The target is a polyketide cyclase from Micrococcales, and the sequence shown may be one domain of a longer protein. Enzymes of this kind help close the rings of polyketide natural products. The binder is a minibinder of 79 residues.

Target sequence: MAATIWATRRSCRATGAAAPEVVWERYSTPTRWTQWAPHLTGVQASTPVIRAGTTGTVTALHVVRARFVVAEVDEAARSWSWTVRTGPVRLHLEHTVTGARDGGTSTGLSVEGPGLVVAAYLPIAARALQRLVTP

Starting design: NVEIDPNGKPIVTVTIKRSEVKKVMDVASKVASGKHDPEEIFEELEKMDDEELYQVFLIVLFAAAPNLIRVRFVVVPDN

Predicted structure:
């Protein structure tokens, strides 16, 4: 049976004390991604702050290289989306940032892609999101 | 420094303690089979530490895209 018969979409959310503007800066500045997402061990981006059309590469776990394209960035809503490709594997990721009680942040992530890869990736991403929302 | 095989594919080394091999391979197999309740799978993955999650992810990535990387397993003593 083929390992990736179906594309699927799964989501997760993290809430923490970091202010929404801090979380947004961490998302929107690719050189900061390795600071809160420990599975990312290298990042290069075509712009220092993401915008629609920003391209680049990420390295996961020192060895898995993927190309990315930022699809949408909505500064006012503090949401953005991007597509990440490594060989035949393509993921589409959508991020949201909203305020939470006491000045903190709730951030959401939706990942669409091959079901096996999404299932294995989402818990890694959830751990990174918890770091992202920590002051 | 990424190791490359003779055909130009990156070689990913997954180092696993002997006592943990069954756990990591059983979870990776459950993810790869697609036959299990997604909620059960996520509960099992949440119990794993970061290193185990990365090992499972690399194995699953290899299963989903075997021409992308070559995986070399290194089994080491527990101590």
């Amino acid at each position: 049976m083929a390992a990736t018969i179906w594309a699927t979409r799964r989501s997760c959310r993290a809430t923490g004390a970091a202010a929404p503007e801090v979380v947004w800066e961490r998302y929107s500045t690719p050189t900061r991604w390795t600071q809160w997402a420990p599975h990312l061990t290298g990042v290069q981006a075509s712009t220092p702050v993401i915008r629609a059309g920003t391209t680049g590469t990420v390295t996961a776990l020192h060895v898995v290289r993927a190309r990315f394209v930022v699809a949408e960035v909505d500064e006012a809503a503090r949401s953005w989306s991007w597509t990440v490709r490594t060989g035949p594997v393509r993921l589409h990721l959508e991020h949201t940032v909203t305020g939470a009680r006491d000045g903190g942040t709730s951030t959401g992530l939706s990942v669409e892609g091959p079901g096996l890869v999404v299932a294995a990736y989402l818990p890694i991403a959830a751990r990174a999101l918890q770091r992202l929302v920590t002051p | 420094n990424v190791e490359i095989d003779p055909n130009g594919k990156p070689i990913v080394t997954v180092t696993i303690k002997r006592s943990e091999v069954k756990k990591v391979m059983d979870v990776a197999s459950k993810v790869a089979s697609g036959k299990h309740d997604p909620e059960e799978i996520f509960e099992e993955l949440e119990k794993m530490d970061d290193e185990e999650l990365y090992q499972v992810f690399l194995i699953v990535l290899f299963a989903a895209a075997p021409n992308l990387i070559r995986v070399r397993f290194v089994v080491v003593p527990d101590n």

The site is built mainly around a target helix running from L116 to Q130, whose exposed face is largely greasy: L116, A120, Y121, L122, P123, I124 and A126. Beside it lie strand residues such as V63, V64, T86, V89 and P114, and loop residues such as H39, L61, H62 and P88. Two positive charges, R10 and R127, sit among these nonpolar surfaces.

The starting binder meets this site mostly with helices 2 and 3. Its F42, L45, L53, Y54, F57, L58, V60 and L61 supply nonpolar contacts, while its E39 and D50 form salt bridges with target R10 and R127. The structures here are modelled, and every verdict comes from computed interface scores, not from measured affinities.

Each design below changes the running best, which at first is the starting design.

## Design 1: F57V

Following F57V, the complex with the target is predicted to be less stable. In the running best, binder F57 sits on helix 3 and packs against target A120, Y121 and I124. Valine is smaller and has no ring, and the model no longer places the residue reliably. The likely reason is lost aromatic surface against this greasy patch. The running best is unchanged.

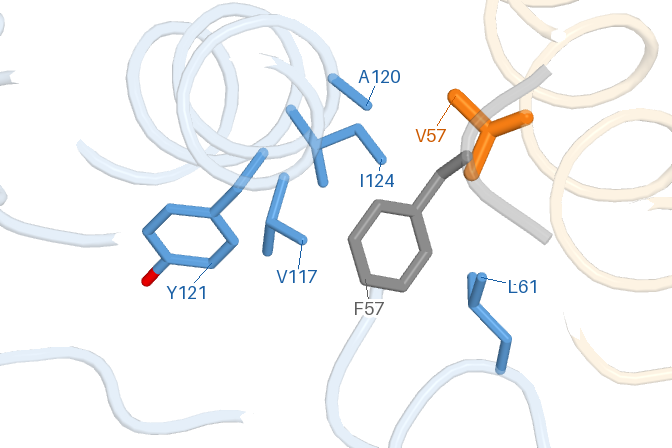
Close-up of F57V, with the old side chain in gray, the new one in orange and target residues L61, V117, A120, Y121 and I124 in blue. The close-ups each come from a single predicted structure, whose polar contacts are dashed; only those that persist from model to model count as bonds in the text.

## Design 2: P38Y/D50Y

Scored P38Y/D50Y. Predicted verdict: loss. Binder P38, on helix 2, only grazes target R10, but D50, at helix 3, forms a salt bridge with target R127. Tyrosine carries no negative charge, so losing that pairing may contribute. Neither new residue has a dependable modelled position, and the two mutations come together, so neither can be blamed alone. The running best stays.

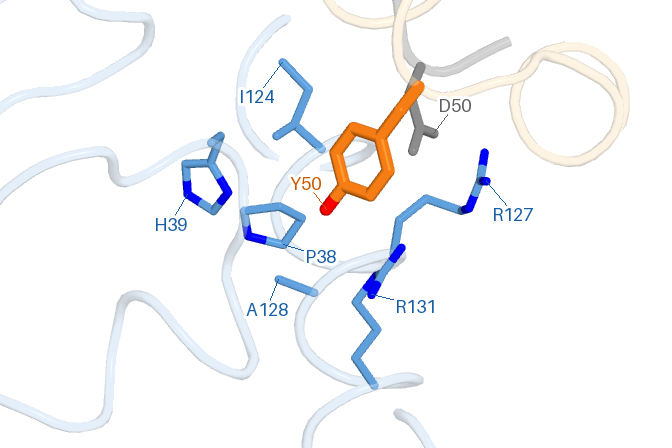
Close-up of D50Y, with target residues P38, H39, I124, R127, A128 and R131.

## Design 3: V2F

In the V2F variant, the bond with the target is predicted to be weaker than in the running best. Binder V2 lies in a loop near the start of the chain and makes only slight contact with target H62. Phenylalanine is much bulkier and may not fit there, though with no trustworthy position for it, the contacts cannot confirm this. The mutation is not kept.

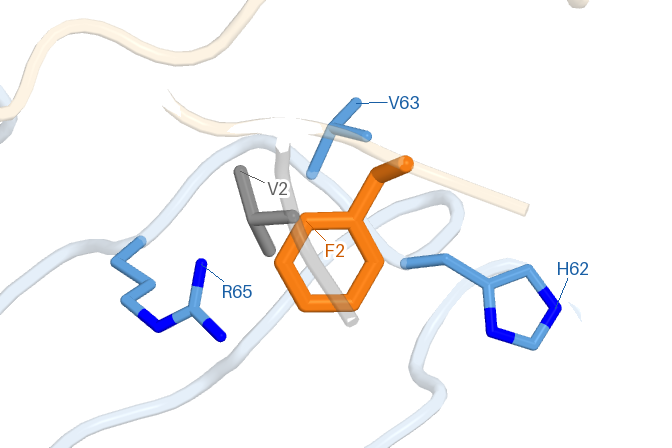
Close-up of V2F, with target residues H62, V63 and R65.

## Design 4: L61A/L68I

It is through L61A and L68I that the binder is modified, and its predicted affinity for the target falls. Binder L61, on helix 3, packs against target V64; binder L68, in the loop beyond, packs against target T86. Alanine offers far less nonpolar surface than leucine, which may matter, whereas isoleucine is the same size as leucine. The design doesn't separate the two effects, and the model is unsure where either new side chain sits. The running best remains as it was.

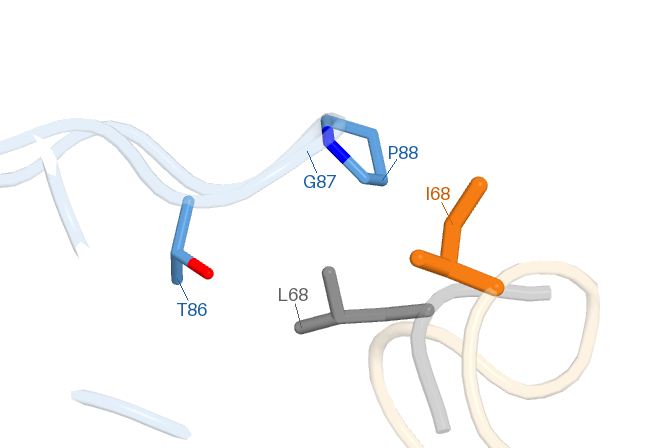
Close-up of L68I, the variant laid onto the earlier design's pose, with target residues T86, G87 and P88.

## Design 5: A65F

The model suggests that A65F leaves affinity for the target higher than before. Binder A65 sits in the loop after helix 3, where its small side chain packs only against target P88. Phenylalanine reaches I5, P88, V89, P114 and V117, all nonpolar target residues. A large greasy ring probably suits this greasy pocket because it covers much more of it. A65F is carried forward in the new running best.

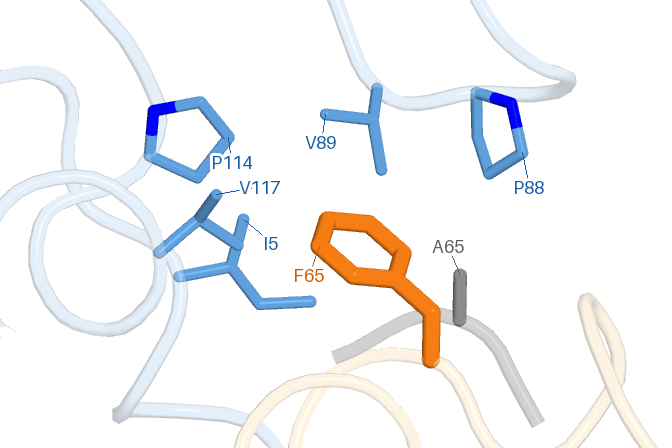
Close-up of A65F, with target residues I5, P88, V89, P114 and V117.

## Design 6: L61I

Following L61I, the complex with the target is predicted to be less stable. In the running best, binder L61 makes light contact with target V64, V89 and V117. Isoleucine packs more firmly on V117 alone, and binder E39 regains a salt bridge with target R10. Those contacts look no poorer overall, so they don't explain the loss. The running best keeps L61.

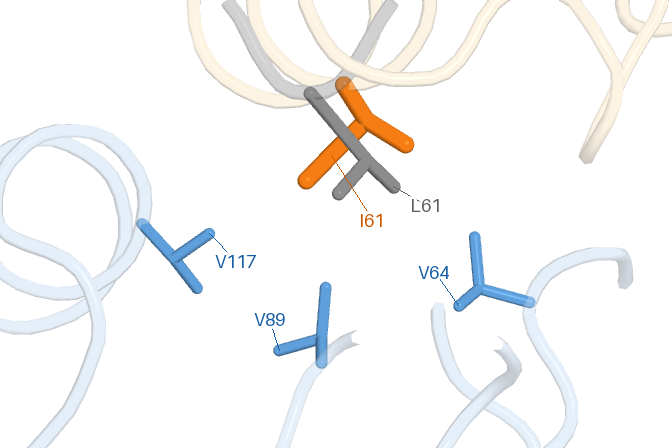
Close-up of L61I, with target residues V64, V89 and V117.

## Design 7: V2I

Scored V2I. Predicted verdict: neutral. Binder V2 now packs against target V63, and isoleucine does the same. Both side chains are nonpolar and branched, and they differ by a single carbon, so a near tie is unsurprising. V2 stays in the running best.

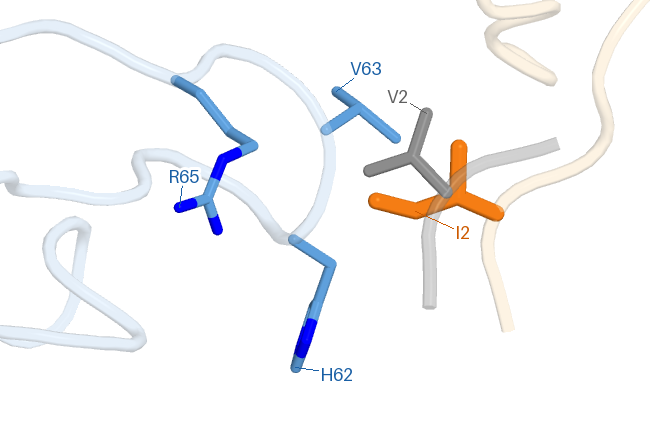
Close-up of V2I, with target residues H62, V63 and R65.

## Design 8: F57L

In the F57L variant, the bond with the target is predicted to be far weaker than in the running best. Binder F57 again packs against target A120, Y121 and I124. Leucine is greasy and larger than valine, yet the model can't settle its position either. What leucine and valine both lack is the aromatic ring, which is the simplest inference for the two losses. F57 stays.

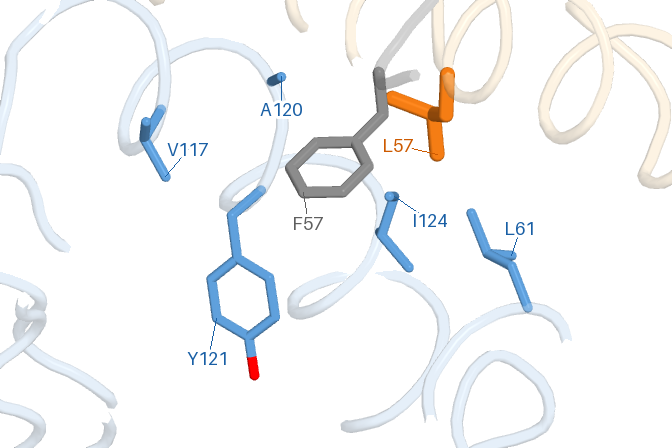
Close-up of F57L, with target residues L61, V117, A120, Y121 and I124.

## Design 9: S33E

It is through S33E that the binder is modified, and its predicted affinity for the target falls sharply. Binder S33 is on helix 1, at the edge of the interface, with no more than a faint contact to target T4. Glutamate is larger and charged, but its modelled position is unreliable. So slight a contact can't account for so large a drop, and the cause stays open. The mutation is dropped.

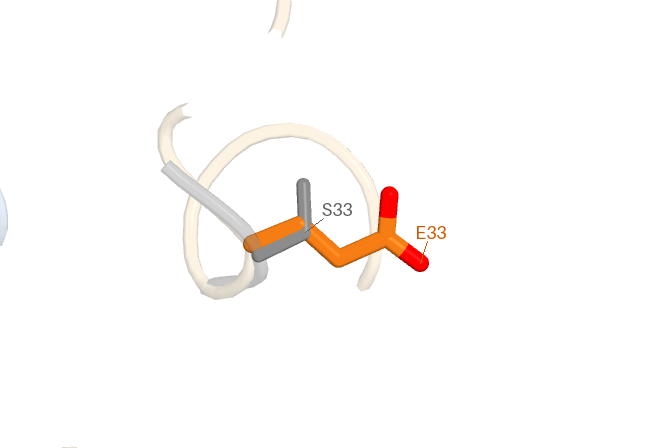
Close-up of S33E, where no target residue is close enough to be drawn.

## Design 10: P10L/L61P

The model suggests that P10L/L61P leaves affinity for the target far lower than before. Binder P10, in a loop, lightly touches target V63; L61 lies within helix 3, touching V64, V89 and V117. Proline tends to disrupt helices, so L61P may disturb the helix that carries much of the interface. That remains an inference, since P10L changes at the same time and neither residue is placed with confidence. The running best is unchanged.

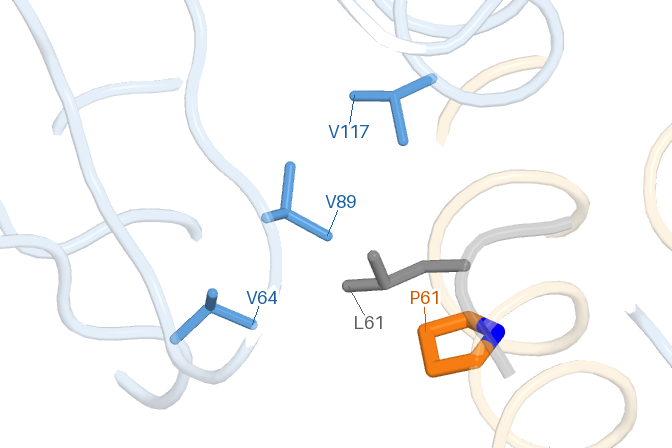
Close-up of L61P, with target residues V64, V89 and V117.

## Design 11: A32D/L58M

Following A32D/L58M, the complex with the target is predicted to be much less stable. Binder A32, on helix 1, lies close to target L116 with little real contact, and binder L58, on helix 3, packs against target L61. Aspartate would bring a charge near a greasy leucine, a plausible cost. Methionine remains nonpolar, but the pair can't be untangled, and neither new side chain has a clear position. Neither mutation is kept.

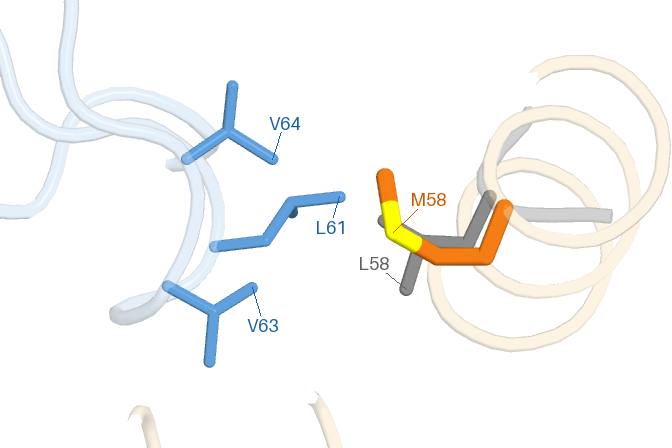
Close-up of L58M, the variant laid onto the earlier design's pose, with target residues L61, V63 and V64.

## Design 12: Y54M

Scored Y54M. Predicted verdict: a heavy loss. Binder Y54, on helix 3, packs against target H39, L61 and I124, bridging loop and helix. Methionine is nonpolar but has no ring, and the model finds no settled place for it. Loss of the aromatic face is a reasonable explanation. Y54 stays in the running best.

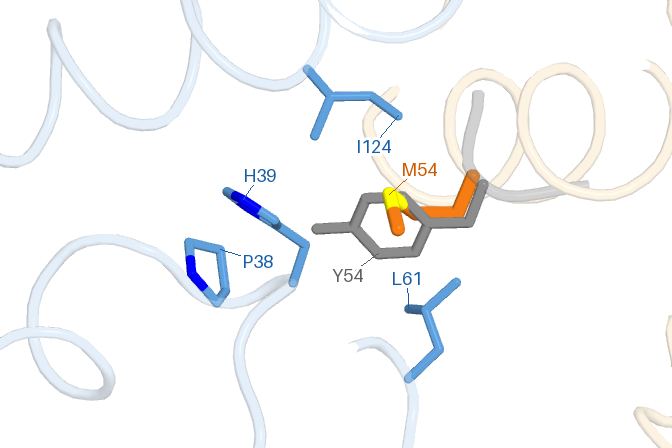
Close-up of Y54M, with target residues P38, H39, L61 and I124.

## Design 13: V12I/F42S

In the V12I/F42S variant, the bond with the target is predicted to be far weaker than in the running best. Binder V12, on strand 1, packs against target V63, and isoleucine keeps that contact. Binder F42, on helix 2, packs against target L122 and P123; serine, small and polar, holds no lasting contact there. Binder V31 gains packing on target A120. The lost phenylalanine surface is the more visible change, but the mutations aren't tested apart. The running best stands.

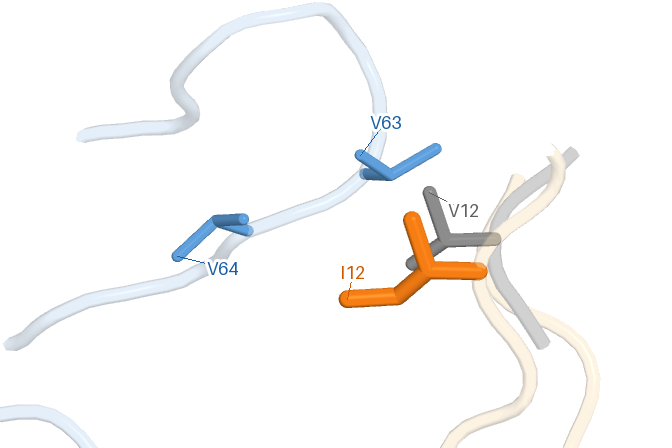
Close-up of V12I, with target residues V63 and V64.

## Design 14: Y54E

It is through Y54E that the binder is modified, and its predicted affinity for the target drops steeply. Where Y54 packs against target H39, L61 and I124, glutamate keeps only L61. Binder F57 adds a contact with that same target leucine. Glutamate has no ring and brings a charge to a mostly greasy spot, which probably doesn't suit it. Y54 is retained.

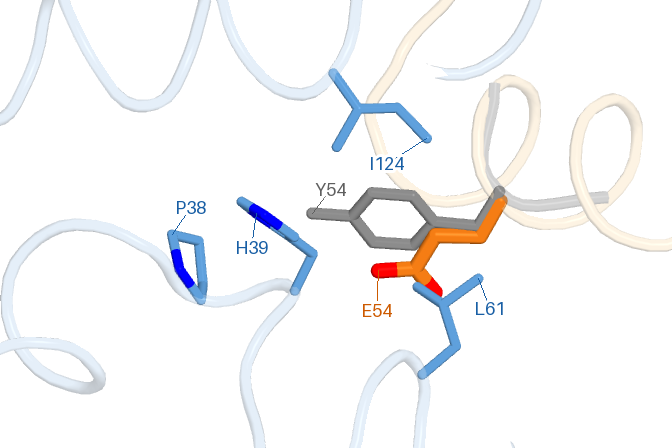
Close-up of Y54E, with target residues P38, H39, L61 and I124.

## Design 15: S33H

The model suggests that S33H leaves affinity for the target far lower than before. Binder S33 has only its faint touch on target T4, and histidine has no lasting contact. Elsewhere the binder gains: V2 packs on target H62, P10 on V63, and E39 pairs with R10. These contacts would point the other way, so they leave the result unexplained. S33 stays.

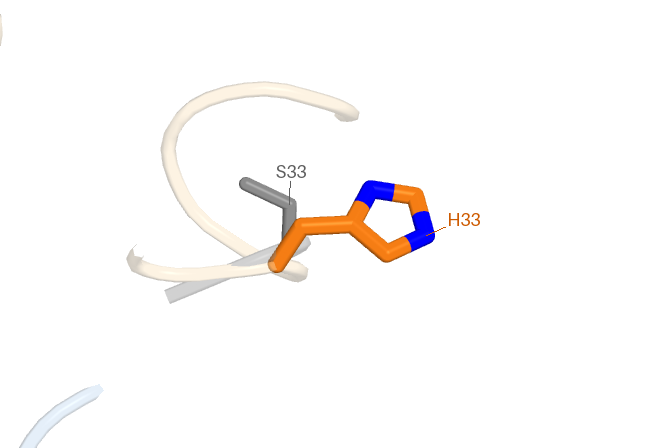
Close-up of S33H, where no target residue is close enough to be drawn.

## Design 16: P10R/Y54M

Following P10R/Y54M, the complex with the target is predicted to be much less stable. Binder P10 lightly touches target V63, while Y54 packs against H39, L61 and I124. Y54M alone already gives a large predicted loss, so this pair says little about P10R. Neither replacement is confidently placed. The running best is unchanged.

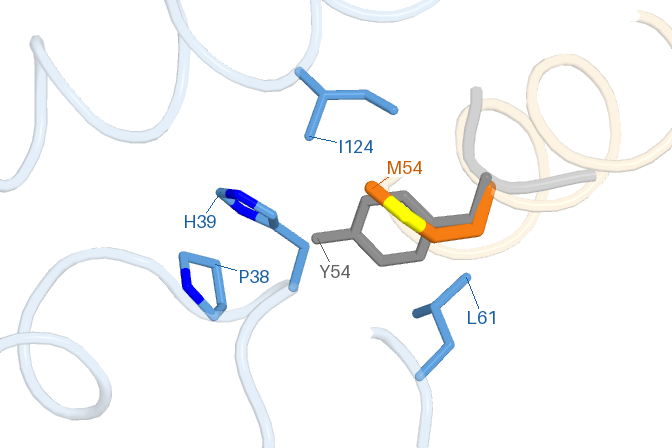
Close-up of Y54M in the P10R/Y54M design, with target residues P38, H39, L61 and I124.

## Design 17: E46M

Scored E46M. Predicted verdict: a large gain. Binder E46, on helix 2, contributes a hydrogen bond from its backbone to target R127, but its side chain makes no listed packing contact. Methionine keeps the backbone bond and also packs against target P123 and A126. A flexible, nonpolar side chain likely suits that surface better than a charged one. Binder F42 also reaches A126, and E39 pairs with target R10. E46M joins A65F in the new running best.

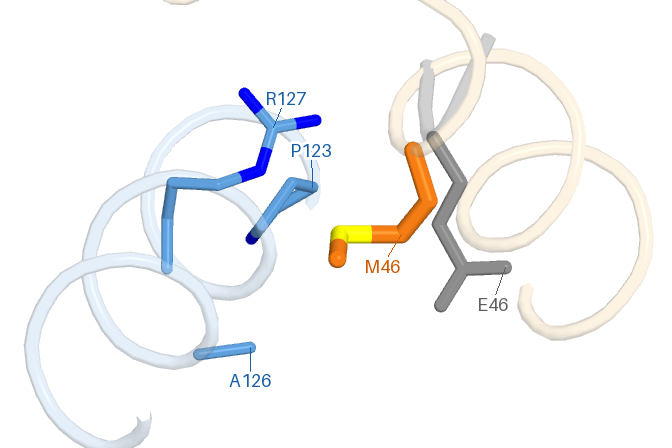
Close-up of E46M, with target residues P123, A126 and R127.

## Design 18: E39Y

In the E39Y variant, the bond with the target is predicted to be weaker than in the running best. Binder E39, on helix 2, forms a salt bridge with target R10. Tyrosine has no negative charge to offer and merely brushes that arginine, while neighbouring binder P38 loses its packing on it. The lost charge pairing is the likely reason. E39 stays.

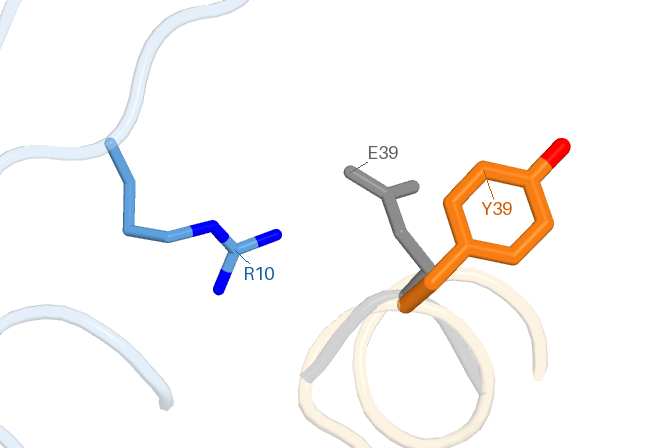
Close-up of E39Y, with target residue R10.

## Design 19: A32I/L58F

It is through A32I and L58F that the binder is modified, and its predicted affinity for the target rises. Binder I32 touches target L116 as lightly as A32 does, and F58 packs against target L61 as L58 does. Binder P10 gains packing on target V63, while binder L61 loses its packing on V64. The contacts nearly balance, so they don't clearly explain the gain; extra nonpolar surface is one possibility, and the pair shares the credit. Both mutations are carried forward.

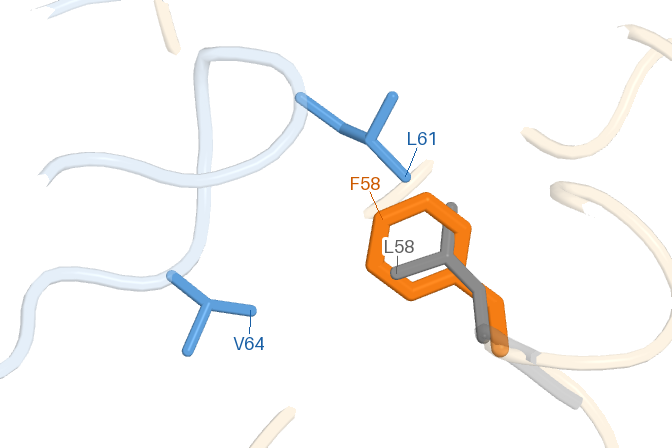
Close-up of L58F, with target residues L61 and V64.

This last running best is the overall best: the starting design plus A32I, E46M, L58F and A65F. It is predicted to bind far better than the start, and the model is confident in its interface.

Final design: NVEIDPNGKPIVTVTIKRSEVKKVMDVASKVISGKHDPEEIFEELMKMDDEELYQVFFIVLFAAFPNLIRVRFVVVPDN

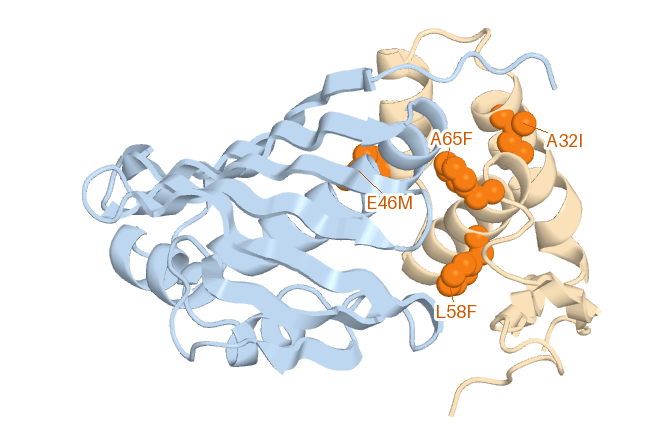
The whole final complex, with the target in pale blue, the binder in pale orange and the side chains that differ from the start as orange spheres.

## What this target wants from a binder

The predictions favor a broad nonpolar face with a few well-placed charges. On binder helix 3, positions 54 and 57 call for aromatic side chains: Y54 covers target H39, L61 and I124, and F57 covers A120, Y121 and I124. No replacement tried at either position holds up. Position 65 favors a large ring that fills the pocket around target P88, V89, P114 and V117. Position 46 favors methionine over glutamate beside P123 and A126, while its backbone still bonds to R127.

Target R10 favors an acid at binder position 39. D50 pairs with R127 and seems worth keeping, though its only replacement came with another mutation. The same caution applies to F42 against L122, P123 and A126, and to the gain shared by A32I and L58F.

Leucine is the safest choice at position 61, where every change tried is unfavorable, though only isoleucine was tested alone. At position 2, valine and isoleucine are interchangeable, but phenylalanine is not favored. Serine is best left at position 33, for reasons the contacts don't reveal. Above all, the predictions advise against trading aromatic rings for smaller or charged side chains on the greasy surface, and against removing the acid that faces R10.